# Reshaping a nanobody against a Plus3 domain

An arginine projected from a beta strand at the heart of this site, where a nanobody met it with an aspartate, an asparagine, a serine and a methionine. It belonged to the target, the Plus3 domain of RNA polymerase-associated protein C651.09c from Schizosaccharomyces pombe. All structures and changes in binding here came from computation, not measurement.

Target sequence: SANLYDLNAIRLGRKHVAEYMYHPIFESTVTGCFVRVKIGERDGQGVYRLCQVKGILESRKPYRVDGVLTKVSLECFHGRSKRVFDVNVLSNEPFSDHDFQRWHHQMMEDKLSMPSKNFVQRKLNDLRDMSK

Starting nanobody: QVQLVESGGGVVQPGRSLRLSCAASGFTVKYYNMGWYRQAPGKQRELVASIDSMSDITNYADSVKGRFTISRDNSKNTMYLQMNSLKPEDTAVYYCARGDIGYNSGSSEYAYWGQGTQVTVSS

The two are predicted to dock like this:
Amino acid sequence: SANLYDLNAIRLGRKHVAEYMYHPIFESTVTGCFVRVKIGERDGQGVYRLCQVKGILESRKPYRVDGVLTKVSLECFHGRSKRVFDVNVLSNEPFSDHDFQRWHHQMMEDKLSMPSKNFVQRKLNDLRDMSK
Amino acid sequence: QVQLVESGGGVVQPGRSLRLSCAASGFTVKYYNMGWYRQAPGKQRELVASIDSMSDITNYADSVKGRFTISRDNSKNTMYLQMNSLKPEDTAVYYCARGDIGYNSGSSEYAYWGQGTQVTVSS
């Protein structure tokens, strides 16, 4: 099963997504990859979750990412919990051990299988192909 | 099909309590952001309480903090709003909503709404 280092290898940061979100193979490439998403604040500190991207959606309202107007949003899962996020809430930071352990706990609680190392290798190849 | 059905509204005296229920079908409540909104005559719909599916963090409007409690019972696929110490200002139609098509960039994107239940607080 994939470990913290495997998931960090296929993590998408806000900067990387903003750069490639109009690339012709963007959707197929990012589907299955992972993101660190800001979902709120507690005591003045950001609350983040590790989520898997399951698809791309078009937002109802355009919004700006670094001044560029877009409607791109990400359909993301944390366990069986689903939410659509805009690109601005993606973190550029790697997953921490805490991020991974919480996600792992949620996968087990929701009775979901962990991604395999082979899956991670396929996504790494996809990311490499998109960056060419 | 996604459905949300509110119940538990009614007419009560100030200081009393009510518990609203939001029975959900077509989806599992615990996997989605859920919220209670209310709308008084001539006013805009306002968020009363919400619960985040990924953190279980709850949020409340300032006007109801300490008096209202949002909760859910996953075994019954139902969300609740316990409303204590009710005031005439709480008179409104109360709606439950599911936020699976929400964008966190400062907009409220609840796509599914119940029909509403009337709460009237008067002597």

Numbering runs sequentially along each chain, not by an antibody scheme. That arginine, target Arg83, formed a salt bridge with binder Asp52 and hydrogen bonds with binder Asn33 and Ser53. The binding loops CDR1 and CDR2 made the starting interface, with little from CDR3. Each variant was built on the parent sequence, meaning the best design up to that point.

## Tyrosine 31 to glutamate, asparagine 104 to valine, serine 105 to lysine

In CDR1, Tyr31 had rested against target Arg80 and Ser81 and shared a backbone hydrogen bond with Lys82. CDR3's Asn104 and Ser105 had grazed target Val89 and Asp86, respectively.

Computed binding went down. The pose shifted, bringing Val104 onto target Ser59 and Val84, while Glu31 kept only target Arg80. An acid beside an arginine may have been a poor trade for the ring's broad packing surface.

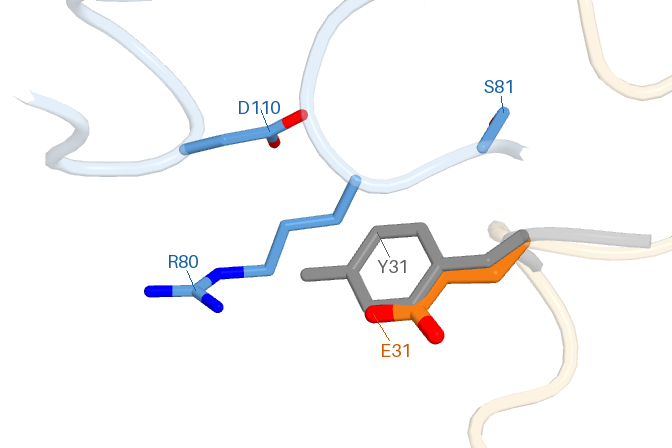
Tyrosine 31 to glutamate near target Arg80, Ser81 and Asp110, with the old side chain gray, the new one orange and target residues blue. Throughout, dashed lines are the polar contacts of just the one model drawn; the discussion ignores those that don't recur across predictions.

## Lysine 30 to serine, methionine 54 to phenylalanine, serine 105 to proline, alanine 111 to valine

CDR2's Met54 had nestled among target Ile39, Cys51, His78, Ser81, Arg83 and Phe85. The other three residues had made glancing contact at most.

The variant ranked far worse, with no reliable placement on the target. A rigid ring might have suited that pocket less than flexible methionine, though any of the substitutions could have contributed.

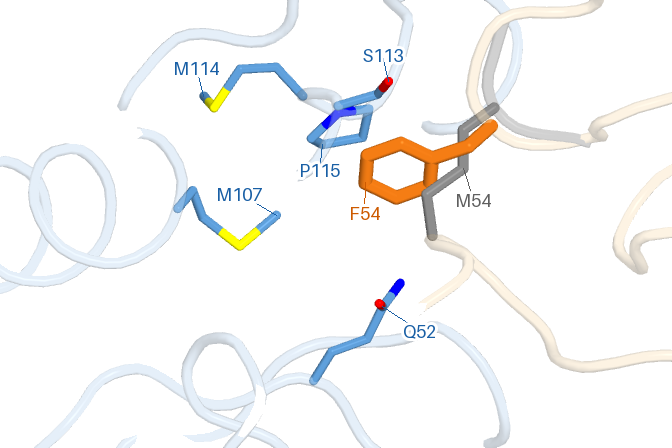
Methionine 54 to phenylalanine, with the old binder overlaid on the new pose near target Gln52, Met107 and Met114.

## Isoleucine 57 to leucine, isoleucine 101 to glycine, glutamate 109 to glutamine

CDR2's Ile57 had leaned on target Arg42 and Val47. In CDR3, Ile101 had lacked a steady partner, and Glu109 had brushed target Arg60 and Lys61.

The result was a predicted loss. Leu57, branching farther from its backbone, added target Gly40, and binder Asp56 paired with target Arg42. However, Met54 lost target Ile39, perhaps a more valuable contact.

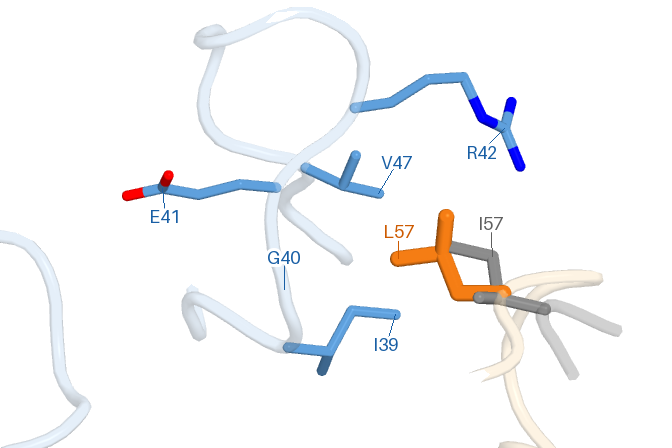
Isoleucine 57 to leucine beside target Ile39, Gly40, Arg42 and Val47.

## Asparagine 33 to proline, isoleucine 57 to leucine, glutamate 109 to glutamine

Two of those substitutions returned alongside a change at CDR1's Asn33, which had hydrogen-bonded to target Arg83.

This set was expected to hurt. Leu57 again reached target Gly40, and Gln109 hydrogen-bonded to target Arg60, but Pro33 only skimmed the central arginine. Proline lacks a polar side chain and constrains the backbone, either of which could have mattered.

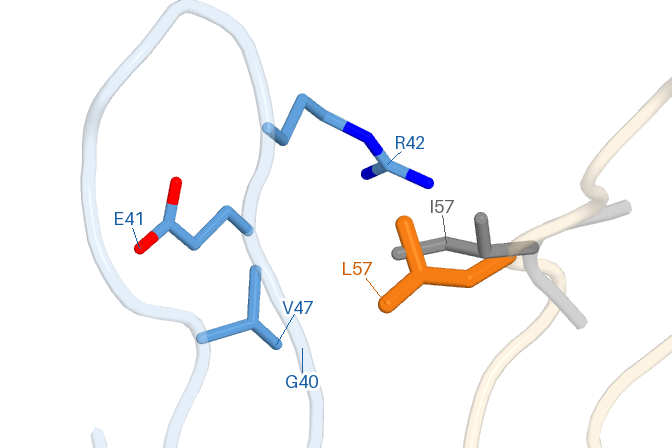
Isoleucine 57 to leucine with target Gly40, Glu41, Arg42 and Val47.

## Isoleucine 57 to leucine, glycine 106 to serine

Ile57 had touched target Arg42 and Val47, whereas CDR3's Gly106 had made no lasting contact.

Computed binding fell sharply, and no dependable pose emerged. The contacts did not explain so large an effect from such modest substitutions.

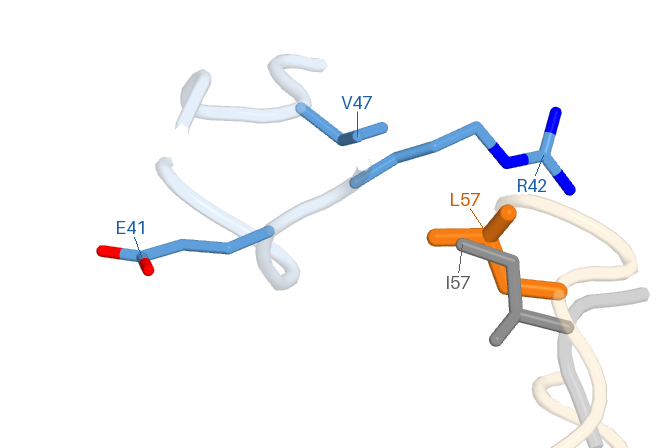
Isoleucine 57 to leucine near target Glu41, Arg42 and Val47.

## Isoleucine 57 to leucine, isoleucine 101 to glycine, serine 108 to glutamate, glutamate 109 to glutamine

This variant repeated the earlier trio at binder positions 57, 101 and 109 and also replaced CDR3's Ser108, which had no regular target partner.

It ranked better and became the parent sequence. Leu57 added target Gly40, Gln109 hydrogen-bonded to target Arg60, and Met54 kept its pocket while gaining target Lys82. Only Glu108 distinguished it from the trio, yet that residue made no steady contact. Longer-range attraction to this arginine- and lysine-rich surface was one possible reason.

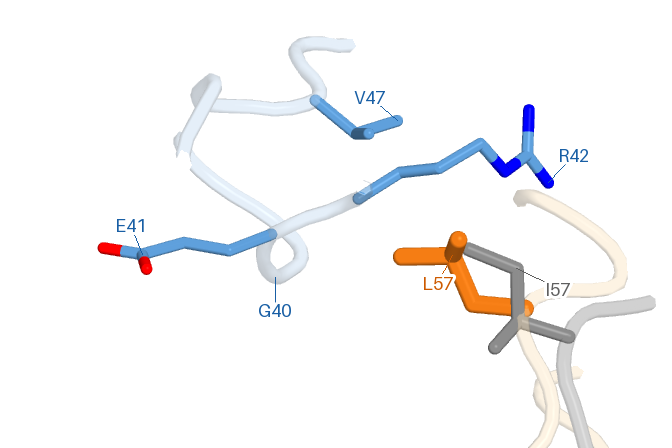
Isoleucine 57 to leucine alongside target Gly40, Glu41, Arg42 and Val47.

## Tyrosine 31 to histidine, aspartate 52 to tryptophan, serine 53 to tyrosine, methionine 54 to glutamate

Tyr31 had lain against target Arg80 and Asp110. Binder Asp52 and Ser53 had held target Arg83, next to the methionine's pocket.

The predicted loss was large, leaving no trustworthy pose. Swapping the arginine's small polar partners for bulky rings, while placing a charge at a largely nonpolar pocket, probably dismantled the core.

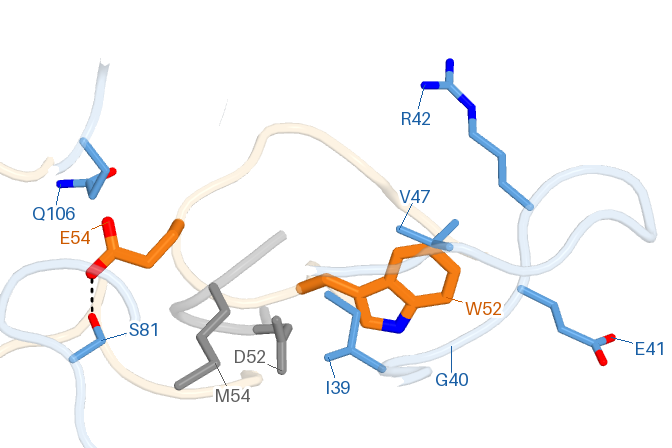
Methionine 54 to glutamate and aspartate 52 to tryptophan, with target Ile39, Arg42, Val47 and Ser81.

## Glycine 99 to isoleucine, glycine 106 to serine

Neither CDR3 glycine had touched the target consistently.

Computed binding went up, and both substitutions were carried forward. Ile99 merely grazed target Arg83, and Ser106 found no partner. Elsewhere, binder Tyr31 and Tyr32 engaged target Lys82, while binder Lys30 lost its salt bridges and Asn33 its hydrogen bond. Replacing glycines may have stiffened the loop usefully, although Ser106 had also appeared in a much poorer variant.

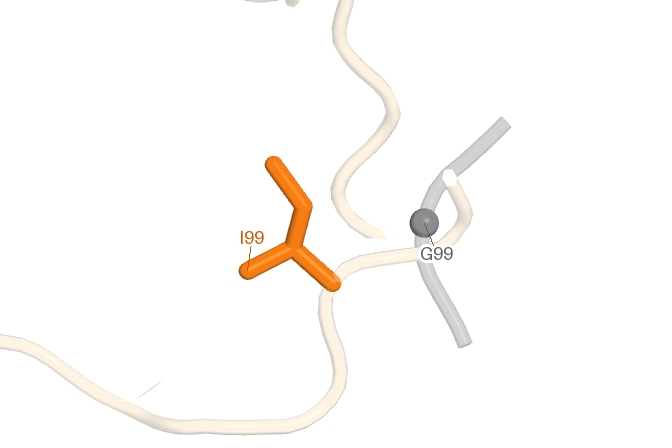
Glycine 99 to isoleucine, with no target residue close enough to draw.

## Serine 55 to aspartate, aspartate 100 to methionine

CDR2's Ser55 had sat against target Ile39. CDR3's Asp100 had formed a salt bridge with target Lys82 and a backbone hydrogen bond with target Val84.

The pair was predicted to be harmful. Asp55 gained salt bridges to target Arg42 and Arg49, while Met100 kept the backbone bond but gave up the charge pairing. The new bridges may not have repaid that loss and the cost of stripping water from an aspartate.

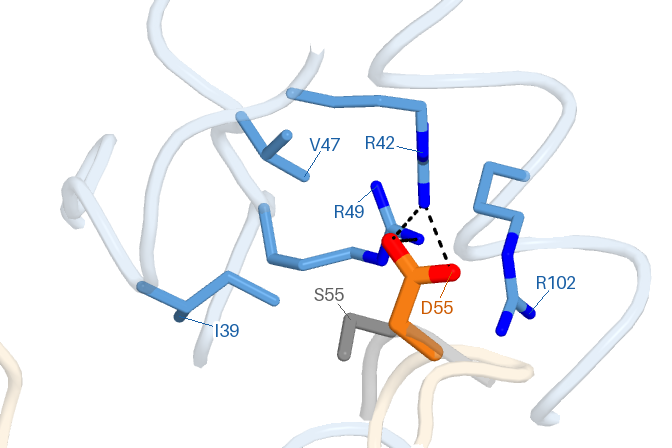
Serine 55 to aspartate among target Ile39, Arg42 and Arg49.

## Isoleucine 99 to leucine, glycine 101 to tyrosine, glutamine 109 to glutamate

Ile99 and Gly101 had both lightly touched target Arg83. Gln109 had contacted target Ser59 and Arg60, hydrogen-bonding to the latter's backbone.

A slight predicted gain made this the new parent sequence. Leu99 had no steady contact, but Tyr101 spread over target Ser73, Val84 and Asp86, and the binder's restored Glu109 formed a salt bridge with target Lys61. Both the added surface and the matched charge plausibly contributed.

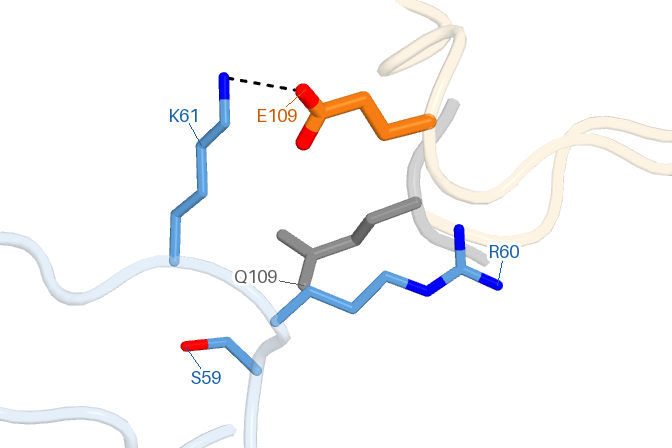
Glutamine 109 to glutamate beside target Ser59, Arg60 and Lys61.

## Methionine 54 to phenylalanine, tyrosine 101 to proline, glycine 102 to aspartate

Met54 had filled its pocket, Tyr101 had covered the patch around target Val84, and Gly102 had bonded to that valine's backbone.

The variant ranked far worse. Phe54 touched more of the pocket, and Asp102 paired with target Arg60, but the tyrosine's packing vanished and binder Tyr31 and Tyr32 let go of target Lys82. The extra contacts may have come at the price of a poorer overall fit.

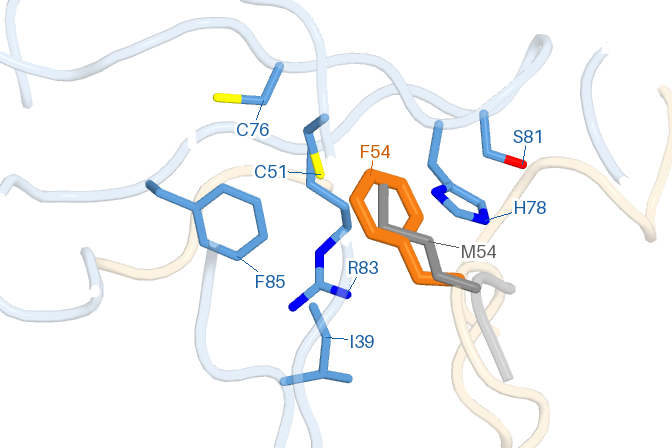
Methionine 54 to phenylalanine among target Ile39, Cys51, His78 and Phe85.

## Methionine 54 to phenylalanine, serine 55 to proline, tyrosine 101 to proline, serine 107 to glutamate

Met54 and Tyr101 had supplied their usual packing, Ser55 had brushed target Ile39 and Arg49, and CDR3's Ser107 had lacked a stable contact.

These substitutions were expected to hurt badly, and the nanobody's position became uncertain. Prolines in two loops may have compounded the disturbance to both packing sites.

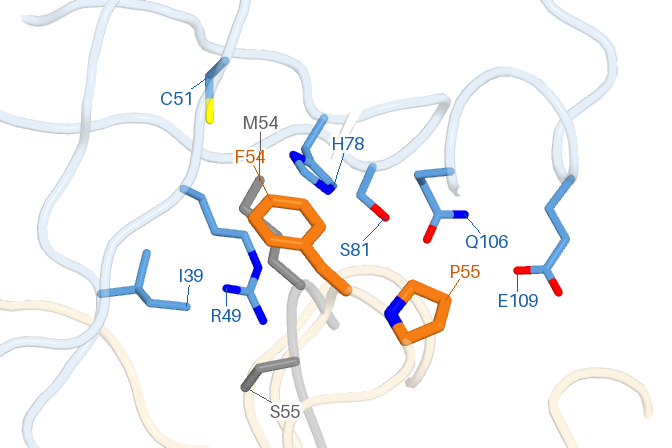
Methionine 54 to phenylalanine and serine 55 to proline near target Ile39, Arg49, Cys51 and His78.

## Leucine 99 to glycine, tyrosine 101 to leucine, serine 106 to glycine, glutamate 108 to serine

Of these CDR3 residues, only Tyr101 had held steadily to the target, around Val84.

Computed binding dropped steeply, without a credible pose. Three substitutions restored starting residues, suggesting that positions away from the contact surface mattered, though losing the ring could also have been responsible.

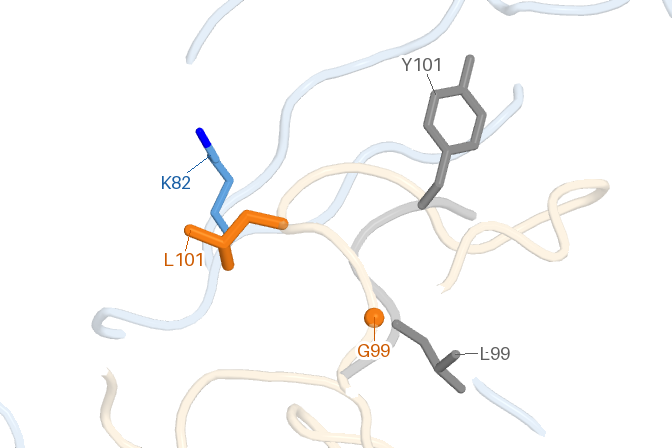
Tyrosine 101 to leucine and leucine 99 to glycine near target Lys82, with the old binder overlaid on the new pose.

## Aspartate 100 to glutamine, tyrosine 101 to isoleucine

Asp100 had bonded to the backbone of target Val84, while Tyr101 had spanned target Ser73, Val84 and Asp86.

A large predicted loss followed. Gln100 preserved the backbone bond, but Ile101 reached only the valine. A compact branched side chain probably could not replace a flat ring, and removing an acid near a basic surface may have added to the cost.

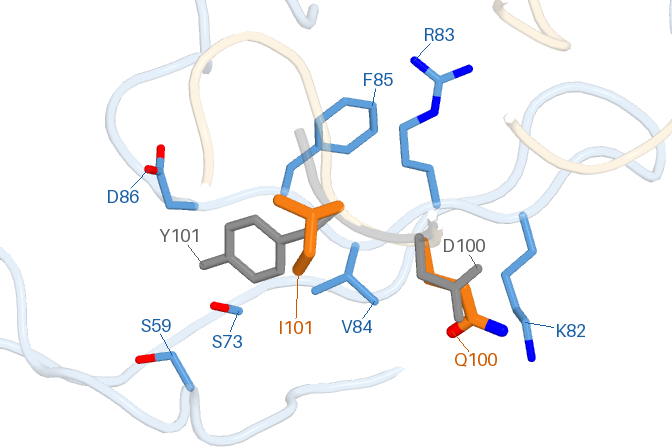
Tyrosine 101 to isoleucine and aspartate 100 to glutamine with target Ser73, Lys82, Val84 and Asp86.

## Asparagine 104 to histidine, tyrosine 110 to tryptophan

In CDR3, Asn104 had lacked a steady partner, while Tyr110 had hydrogen-bonded to the backbone of target Arg60 and Lys61.

The change was predicted to be harmless but no real improvement, so the parent sequence stayed. His104 remained free, and Trp110 lay against target Leu57, Glu58, Ser59 and Val84. Broader packing apparently offset the lost hydrogen bonds.

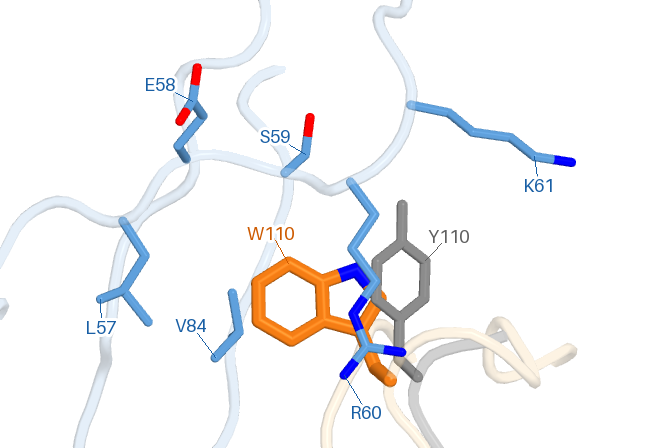
Tyrosine 110 to tryptophan beside target Leu57 through Lys61 and Val84.

## Tyrosine 32 to asparagine, tyrosine 101 to glutamate, glycine 102 to methionine, glutamate 109 to phenylalanine

CDR1's Tyr32 had rested on target Lys82. Binder Tyr101 and Gly102 had held target Val84, and binder Glu109 had paired with target Lys61.

This variant ranked much worse and could not be placed with confidence. Losing two tyrosines, a glycine's backbone freedom and a salt bridge probably removed too much support at once.

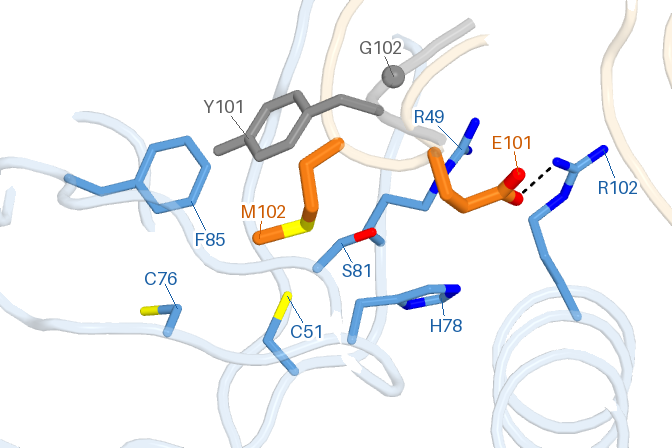
Tyrosine 101 to glutamate and glycine 102 to methionine, with the old binder overlaid on the new pose near target Cys51, His78 and Phe85.

## Asparagine 33 to tryptophan, methionine 54 to glutamine, tyrosine 110 to serine

Asn33 had pressed against target Arg83, Met54 had occupied its pocket, and Tyr110 had gripped the target's Arg60 loop.

The combination was predicted to be very harmful. Trp33 still met the arginine, but Ser110 lost contact, and Gln54 traded the pocket for hydrogen bonds with target Ser81, Gln106 and Asp110. Glutamine resembles methionine in length, but its amide likely preferred polar company.

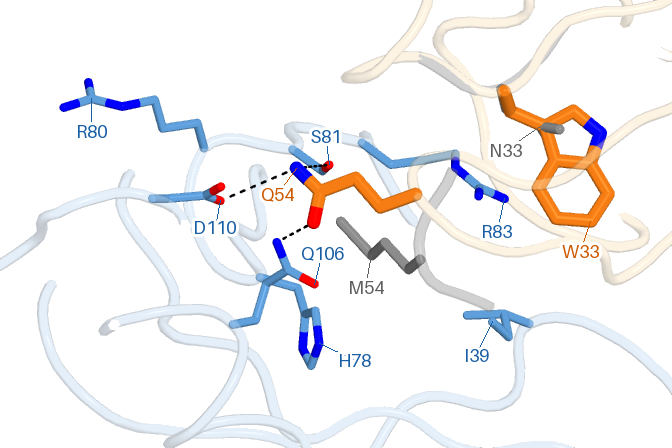
Methionine 54 to glutamine and asparagine 33 to tryptophan, with the old binder overlaid on the new pose near target Ser81, Arg83, Gln106 and Asp110.

## What this target wants from a binder

The best design overall was the variant that introduced Leu99 and Tyr101, and its sequence was: QVQLVESGGGVVQPGRSLRLSCAASGFTVKYYNMGWYRQAPGKQRELVASIDSMSDLTNYADSVKGRFTISRDNSKNTMYLQMNSLKPEDTAVYYCARLDYGYNSSSEEYAYWGQGTQVTVSS

It ranked far better than the start, with a confidently predicted interface. Its net substitutions were isoleucine 57 to leucine, glycine 99 to leucine, isoleucine 101 to tyrosine, glycine 106 to serine and serine 108 to glutamate.

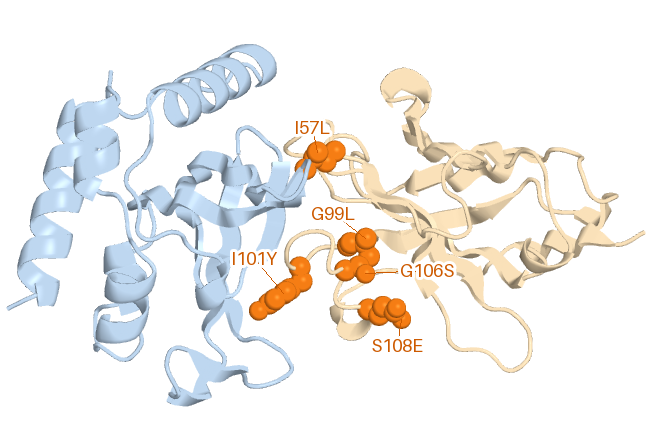
The whole final complex, with the target pale blue, the binder pale orange and side chains that differ from the start as orange spheres.

The predictions favored keeping the original core: small polar residues at binder positions 33, 52 and 53 around target Arg83, including Asp52 for the salt bridge, and a flexible, nonpolar methionine at 54. Flanking it, binder Tyr31 and Tyr32 covered target Arg80 to Lys82, and an aliphatic residue at binder position 57 met target Arg42 and Val47.

In CDR3, they favored a tyrosine at 101, between Asp100 and Gly102, whose backbones bonded to target Val84. Binder Tyr103 lay across target Lys38 to Gly40, while binder Glu109 and an aromatic residue at 110 engaged the target loop around Arg60. Binder Leu99, Ser106 and Glu108 made no steady contact and may have acted through loop shape or charge.

The predictions disfavored variants that replaced binder Met54 or Tyr101, introduced prolines into the binding loops or removed the acid at position 100. Those substitutions always came in groups, so individual blame remained uncertain, but new salt bridges and extra contacts did not rescue computed binding in the variants that carried them.